# Designing a nanobody against a Trm112p-like protein

The target is a Trm112p-like protein from Bacteroidota: MKKDLINKLCCPFDKNELELQIFAEDLSEDIREGILICPSCKRYYPIIHGIPIMSPDEYREKELELPIINRWKNQLKTSTVENFRVIEK

The starting nanobody, numbered sequentially along its chain: QVQLVESGGGLVQPRGSLRLSCAASGFTISYNFMSWYRQAPGKEREMVSTISSTGRSTNYSDSVKGRFTISRDNAKNTVYLHMNSLKPEDTAVYYCNAGLHSGDPWGQGTQVTVSS

The two are predicted to dock like this:
């Protein structure tokens, strides 16, 4: 994912601008792993293999995502996640 | 190395004004929210204001709303806090940080002292 794409993305639920946290970049400085967080509704959208997963909750599989989110737990600035939302620390 | 350097603090009279600056290096601020925090002696660090990557969305704590204005200049990799109508209660060390959650690294901060 190109970094400047963040300025063209919004929360698909409430259209607010998203916070970006980057966990891995490739040699071209493109984002490979990261997380997008809506500051209003607290929904999060993981970036996996350079692709932001921005589907509605009902089309997402929590049990497939959680192992990936857990791999990032030391890099996450938030303490926990629940129901595709961040829980503020 | 990621670094944040705050400046522009000082001693000011009540109802005075100051402009704080935060210069970032080792990363670009253009792709994230930026935040200002403050910490008074013996108190926990508290969020003061936030600004989105584009500058279109801002937020303020109730204690500073209407008096402080956050801004950014992405080309200079710098965030500002314009402080007006200062009160003795605003006396603190002011810090900037990347994102909406406090975390390392922190700069040294800039001291703002409003005389009583």
């Amino acid at each position: 994912m190109k970094k400047d794409l963040i300025n063209k993305l919004c929360c698909p639920f409430d259209k607010n601008e998203l916070e970006l946290q980057i966990f891995a970049e490739d040699l071209s400085e493109d984002i490979r792993e990261g997380i997008l967080i809506c500051p209003s509704c607290k929904r999060y959208y993981p970036i996996i293999h350079g692709i932001p997963i921005m589907s509605p909750d009902e089309y997402r599989e929590k049990e497939l995502e959680l192992p990936i989110i857990n791999r990032w737990k030391n890099q996450l600035k938030t303490s926990t996640v629940e129901n595709f939302r961040v829980i503020e620390k | 190395q990621v670094q944040l350097v705050e400046s522009g603090g000082g001693l000011v009279q009540p109802r005075g004004s100051l402009r704080l600056s935060c210069a970032a290096s080792g990363f670009t601020i253009s792709y994230n929210f930026m935040s200002w925090y403050r910490q008074a002696p013996g108190k926990e660090r508290e969020m003061v204001s936030t600004i989105s990557s584009t500058g279109r969305s801002t937020n303020y704590s109730d204690s500073v709303k209407g008096r402080f204005t956050i801004s950014r200049d992405n080309a200079k990799n710098t965030v500002y806090l314009h402080m007006n109508s200062l009160k003795p209660e605003d006396t603190a060390v002011y810090y900037c940080n990347a994102g909406l959650h406090s975390g390392d690294p922190w700069g040294q901060g800039t001291q703002v002292t409003v005389s009583s």

Nothing here was measured; every structure and outcome is a computed prediction.

## Design 1: F33W

The binder's Phe33, in CDR1, rests against the target's Glu17, Leu18, Glu19 and Pro39. Should we expect F33W to boost binding?

Prediction: Yes, a boost is likely, and this becomes the running best.

Tryptophan keeps most of that packing and hydrogen-bonds to the target's Leu18 backbone. An aromatic ring that can also donate a hydrogen bond seems to suit this partly polar patch.

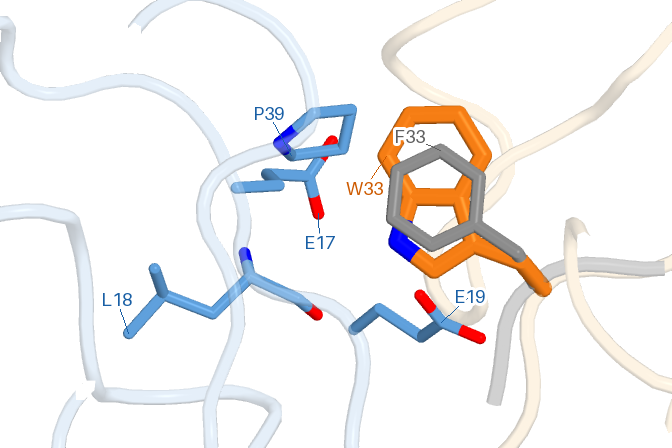
F33W beside the target's Glu17, Leu18, Glu19 and Pro39, with the old side chain gray, the new one orange and target residues blue. Only one of the repeated predictions is pictured each time, with dashes for its possible hydrogen bonds; some don't hold up in repeat predictions, and the text doesn't count them.

## Design 2: T54H

In CDR2, Thr54 touches the target's Asn7 and hydrogen-bonds to its Glu17. How would T54H change engagement with the target?

Prediction: It weakens engagement greatly.

No reliable binding arrangement emerges. The rigid histidine ring may be unable to replace threonine's bond to Glu17.

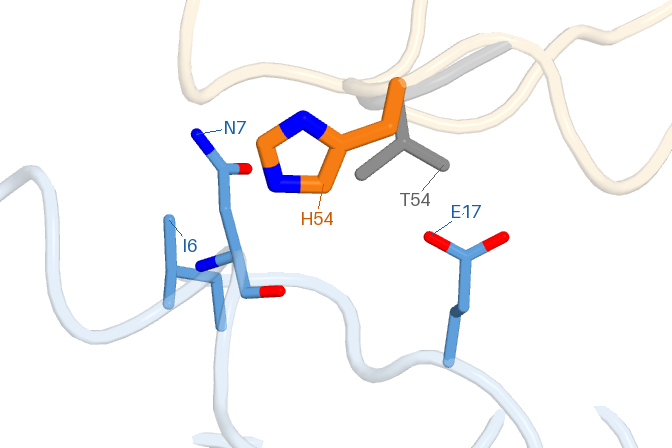
T54H overlaid on the earlier pose, near the target's Ile6, Asn7 and Glu17.

## Design 3: S53T/T54R/H101L

The binder's Ser53 and Thr54 hydrogen-bond to the target's Asn7 and Glu17, respectively. In CDR3, His101 bonds to the target's Glu19 and touches Lys77 and Thr78. Is it true that S53T/T54R/H101L would impair recognition?

Prediction: Not true; recognition improves, and all three mutations join the running best.

The binder shifts position. Arg54 forms a salt bridge with the target's Glu17 and reaches its Ile6 and Asn7 backbone, while Thr53 bonds to its Glu17 and Leu18. Leu101 settles against the target's Gln21 and Ile37. Charge pairing and hydrophobic packing may both help, but no single mutation can be credited.

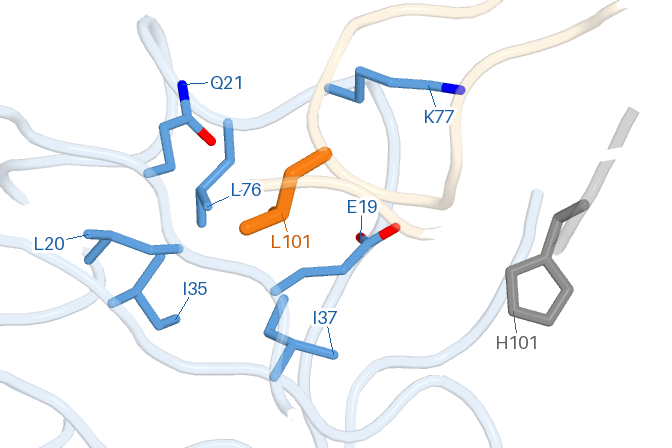
H101L, with the old binder overlaid on the new pose, near the target's Glu19, Gln21, Ile37 and Lys77.

## Design 4: W33R/T53R/G55K

Trp33 now covers the target's Asn16, Glu17, Glu19 and Pro39. The backbones of the binder's Thr53 and Gly55 both bond to Glu17. Does W33R/T53R/G55K weaken or strengthen the grip?

Prediction: It weakens the grip sharply.

Arg33 pairs with the target's Glu19 but sits near its positive Lys42, and the binder's Ser52 loses Glu17. Repulsion and lost aromatic packing may outweigh the salt bridge, though the three effects cannot be separated here.

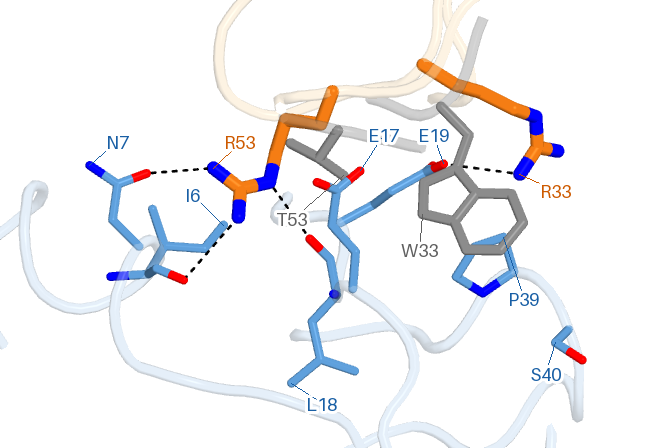
W33R and T53R near the target's Ile6, Asn7, Glu17, Glu19 and Pro39.

## Design 5: Y31F/N32D/S52D

The binder's Tyr31 lies against the target's Ile6, Leu20 and Ile22, Asn32 grazes its Glu19, and Ser52 hydrogen-bonds to its Glu17. What happens to binding with Y31F/N32D/S52D?

Prediction: Binding gets much weaker.

The model cannot place the binder with confidence. Both aspartates would sit near target glutamates, so repulsion is plausible; the effect of removing the tyrosine hydroxyl is unknown.

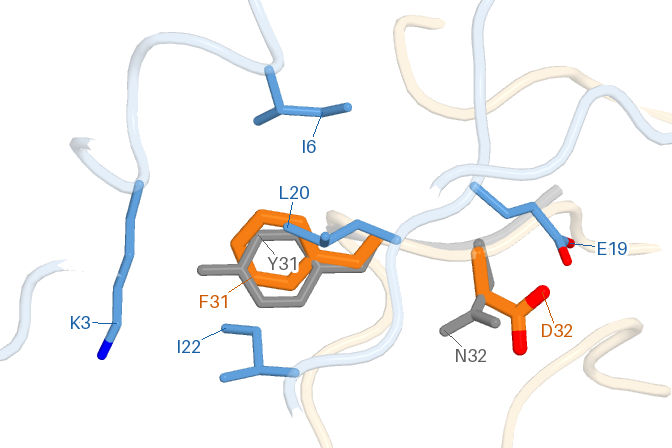
Y31F and N32D overlaid on the earlier pose, near the target's Ile6, Glu19, Leu20 and Ile22.

## Design 6: T53I/L101I/S102P

Thr53 bonds to the target's Glu17 and Leu18, Leu101 contacts its Gln21 and Ile37, and Ser102 brushes its Lys77. Should we expect T53I/L101I/S102P to boost binding?

Prediction: No, expect a steep decline.

No dependable pose is found. Ile53 lacks a hydroxyl, while Ile101's branching and Pro102's rigid ring could distort CDR3. Any of these might be responsible.

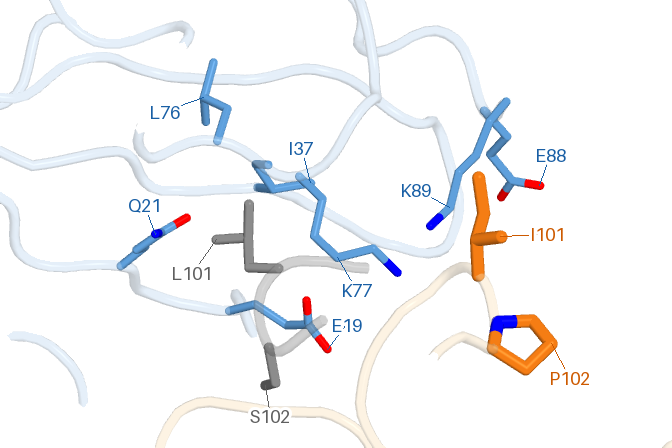
L101I and S102P overlaid on the earlier pose, near the target's Gln21, Ile37, Leu76 and Lys77.

## Design 7: G99K

Gly99, in CDR3, makes only glancing contact with the target's Glu19. How would G99K change engagement?

Prediction: It strengthens engagement, and Lys99 enters the running best.

The lysine only skims the target's Glu19 and Glu88, but its neighbors change partners. The binder's Leu100 trades a backbone bond to Glu19 for one to the target's Thr78, and Leu101 pairs backbones with the target's Lys77 and Thr78. Attraction to the glutamates may help seat the loop.

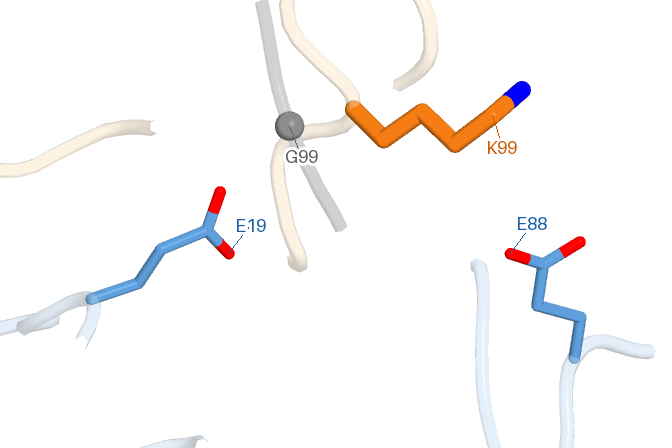
G99K near the target's Glu19 and Glu88.

## Design 8: G103S

Further along CDR3, Gly103 lightly touches the target's Thr78. Is it true that G103S would impair recognition?

Prediction: Not true; recognition stays about steady, and the running best keeps glycine.

Serine makes the same faint contact, suggesting room for a small side chain but little to gain.

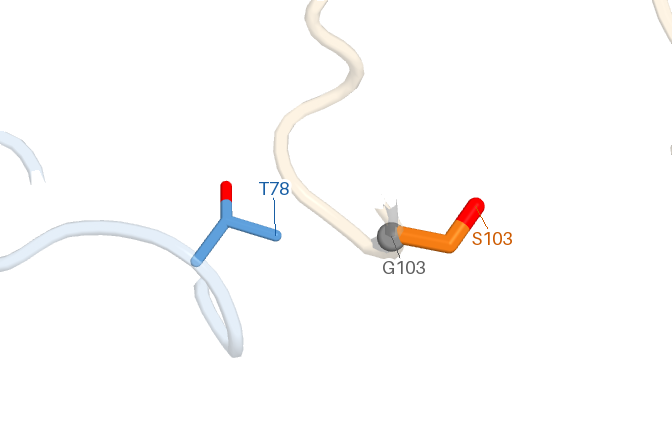
G103S beside the target's Thr78.

## Design 9: K99Q

The binder's Lys99 sits at the fringe of the target's Glu19 and Glu88. Does K99Q weaken or strengthen the grip?

Prediction: It weakens the grip considerably.

Neutral glutamine grazes only Glu19. The binder's Leu100 and Leu101 each lose a backbone bond to the target's Thr78, and Leu101 no longer touches its Leu76. Since both glycine and glutamine fare worse, lysine's charge probably matters despite its sparse contacts.

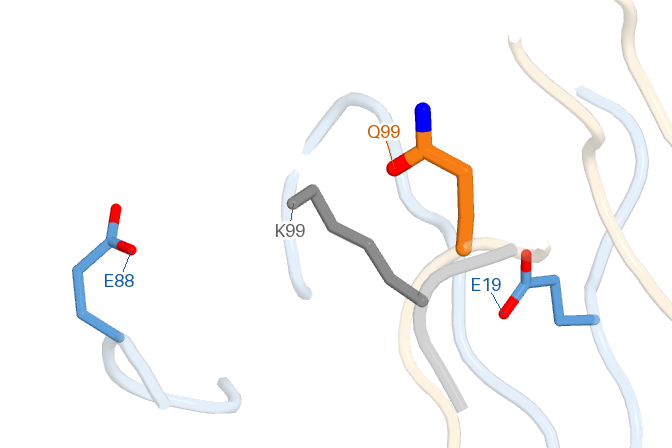
K99Q near the target's Glu19 and Glu88.

## Design 10: Y31L/S52R/G103T

Tyr31 pairs backbones with the target's Leu20 and leans on Leu20 and Ile22. The binder's Ser52 bonds to the target's Glu17, and Gly103 skims its Thr78. What happens with Y31L/S52R/G103T?

Prediction: Binding gets far weaker.

The binder finds no convincing placement. Arginine complements Glu17 in charge but may be too large for serine's spot; losing the aromatic ring or adding threonine could also contribute.

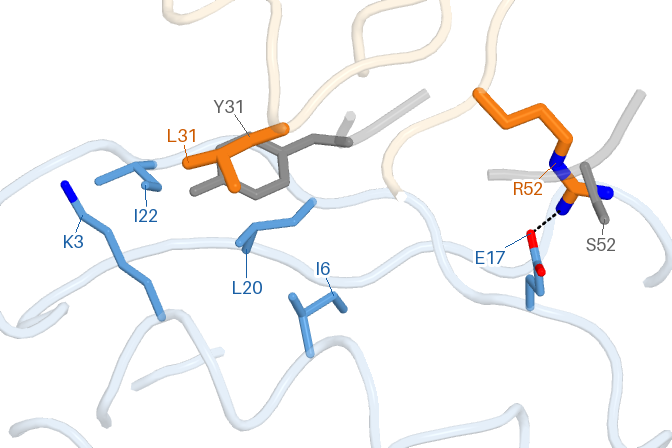
Y31L and S52R near the target's Ile6, Glu17, Leu20 and Ile22.

## Design 11: W33F

Trp33 spans the target's Asn16, Glu17, Glu19 and Pro39, and hydrogen-bonds to the Glu17 backbone. Should we expect the reversal W33F to boost binding?

Prediction: No, expect a decline.

Phenylalanine gives up that bond and the Asn16 contact, and the binder's Thr53 and Gly55 lose their backbone bonds to Glu17. As in Design 1, tryptophan's larger ring and NH group appear useful.

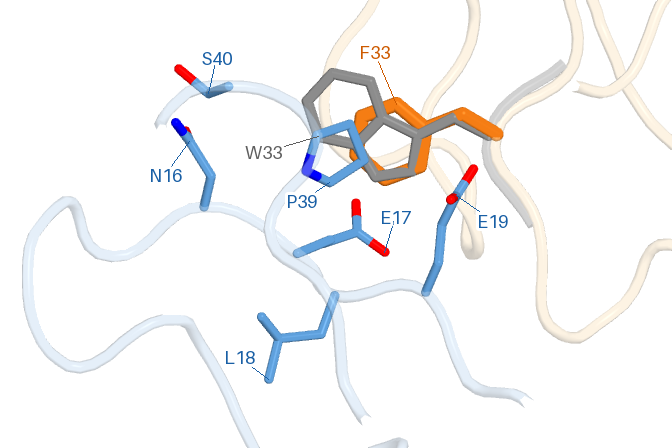
W33F near the target's Asn16, Glu17, Glu19 and Pro39.

## Design 12: W33R

Starting again from Trp33, with its ring against the target's Asn16, Glu17, Glu19 and Pro39, how would W33R alone change engagement?

Prediction: It weakens engagement greatly.

Arg33 forms salt bridges with the target's Glu19 and Glu88, but approaches its Lys42 and loses Asn16 and Glu17. Salt bridges apparently cannot replace the ring, and this mutation could by itself account for Design 4.

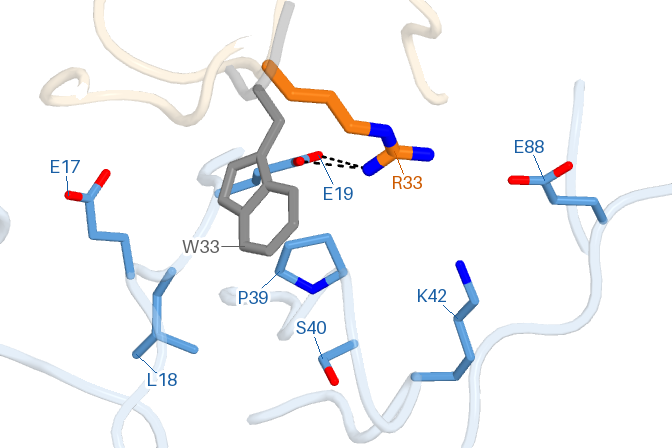
W33R near the target's Glu17, Glu19, Pro39, Lys42 and Glu88.

## Design 13: T53D/L101A/S102D

Thr53 bonds to the target's Glu17 and Leu18. Leu101 nestles against the target's Gln21, Ile37 and Leu76, while Ser102 makes only light contacts nearby. Is it true that T53D/L101A/S102D would impair recognition?

Prediction: True, recognition is severely impaired.

The complex has no trustworthy pose. Asp53 would put negative charge near Glu17 and Ala101 would remove most of leucine's packing, but neither is isolated from the other or from Asp102.

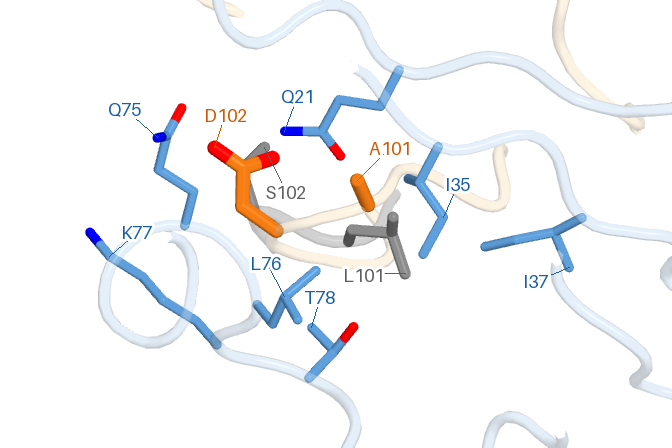
L101A and S102D overlaid on the earlier pose, near the target's Gln21, Ile37, Leu76, Lys77 and Thr78.

## Design 14: R56Y

Arg56, in CDR2, lies against the target's Glu17. Does R56Y weaken or strengthen the grip?

Prediction: It weakens the grip.

Tyr56 still touches Glu17 and adds a backbone bond to it, but the binder's Thr53 and Gly55 lose theirs. Arginine's charge may help hold the loop around this glutamate.

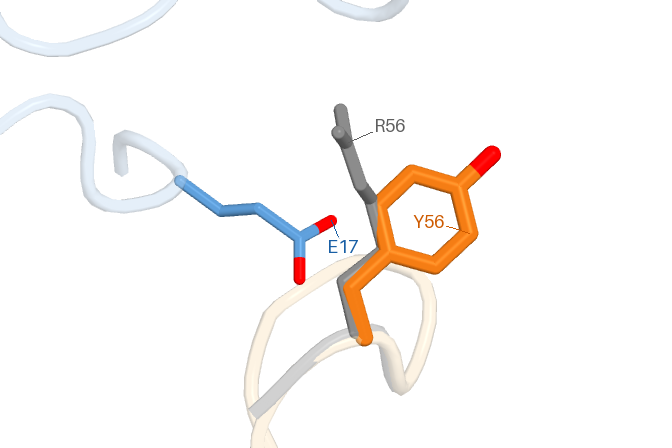
R56Y beside the target's Glu17.

## Design 15: L101S

Leu101 contacts the target's Gln21, Ile37 and Leu76, and its backbone bonds to the target's Lys77 and Thr78. What happens with L101S?

Prediction: Binding gets much weaker.

No credible pose remains. Serine could in principle make the same backbone bonds, so the loss points to leucine's hydrophobic side chain as an anchor.

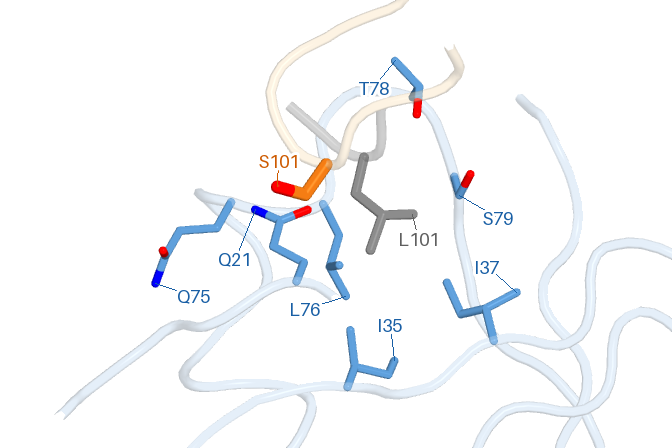
L101S overlaid on the earlier pose, near the target's Gln21, Ile35, Ile37 and Leu76.

## Design 16: S52D

The binder's Ser52 touches and hydrogen-bonds to the target's Glu17. Should we expect S52D alone to boost binding?

Prediction: No, expect a large decline.

The model settles on no reliable arrangement. Replacing a hydrogen-bond donor with a carboxylate probably repels Glu17, which would also suffice to explain Design 5.

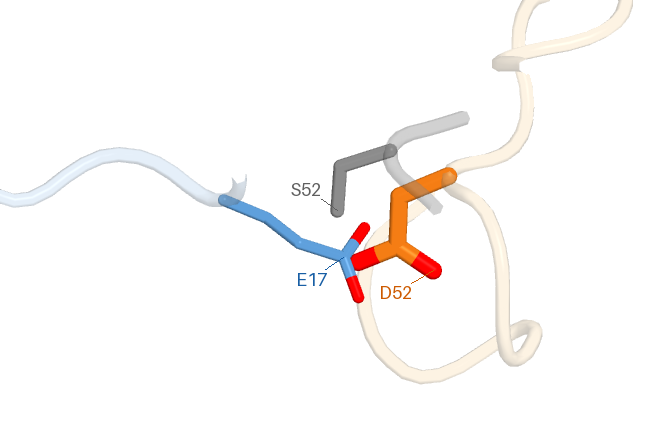
S52D beside the target's Glu17.

## What this target wants

The best design overall is Design 7, carrying F33W/S53T/T54R/G99K/H101L. It has a confidently modelled interface and is predicted to bind far better than the starting nanobody.

Its sequence: QVQLVESGGGLVQPRGSLRLSCAASGFTISYNWMSWYRQAPGKEREMVSTISTRGRSTNYSDSVKGRFTISRDNAKNTVYLHMNSLKPEDTAVYYCNAKLLSGDPWGQGTQVTVSS

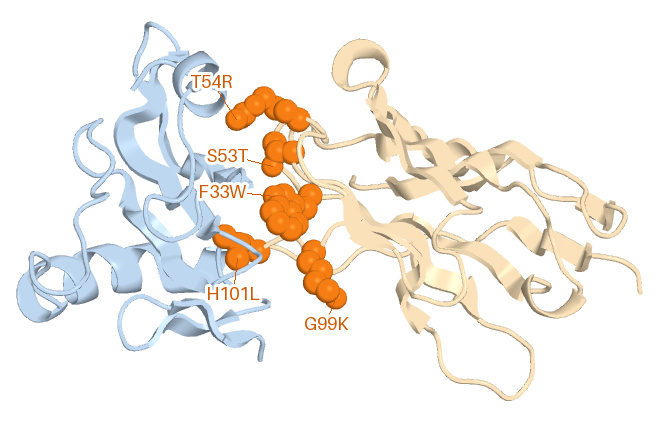
The final complex, with the target pale blue, the binder pale orange and side chains that differ from the start as orange spheres.

The predictions favor surrounding the target's Glu17 with hydrogen-bond donors and positive charge from CDR2: a small Ser52, with Thr53, Arg54, Gly55 and Arg56. Thr53 and Arg54 arrived together with Leu101, so their individual worth is uncertain.

In CDR1, they favor tryptophan at 33, against the target's Asn16, Glu17, Glu19 and Pro39. Tyr31 covers the target's Leu20 and Ile22, though it is never changed alone. In CDR3, they favor a positive Lys99 near the target's Glu19 and Glu88, and a hydrophobic Leu101 against its Gln21, Ile37 and Leu76, with the loop's backbone bonded to its Lys77 and Thr78. Binder position 103 accepts glycine or serine.

The predictions argue against aspartate at binder position 52, histidine at 54, tyrosine at 56, a neutral residue at 99 and a small polar one at 101. They also disfavor trading Trp33 for phenylalanine or arginine, even when arginine brings new salt bridges.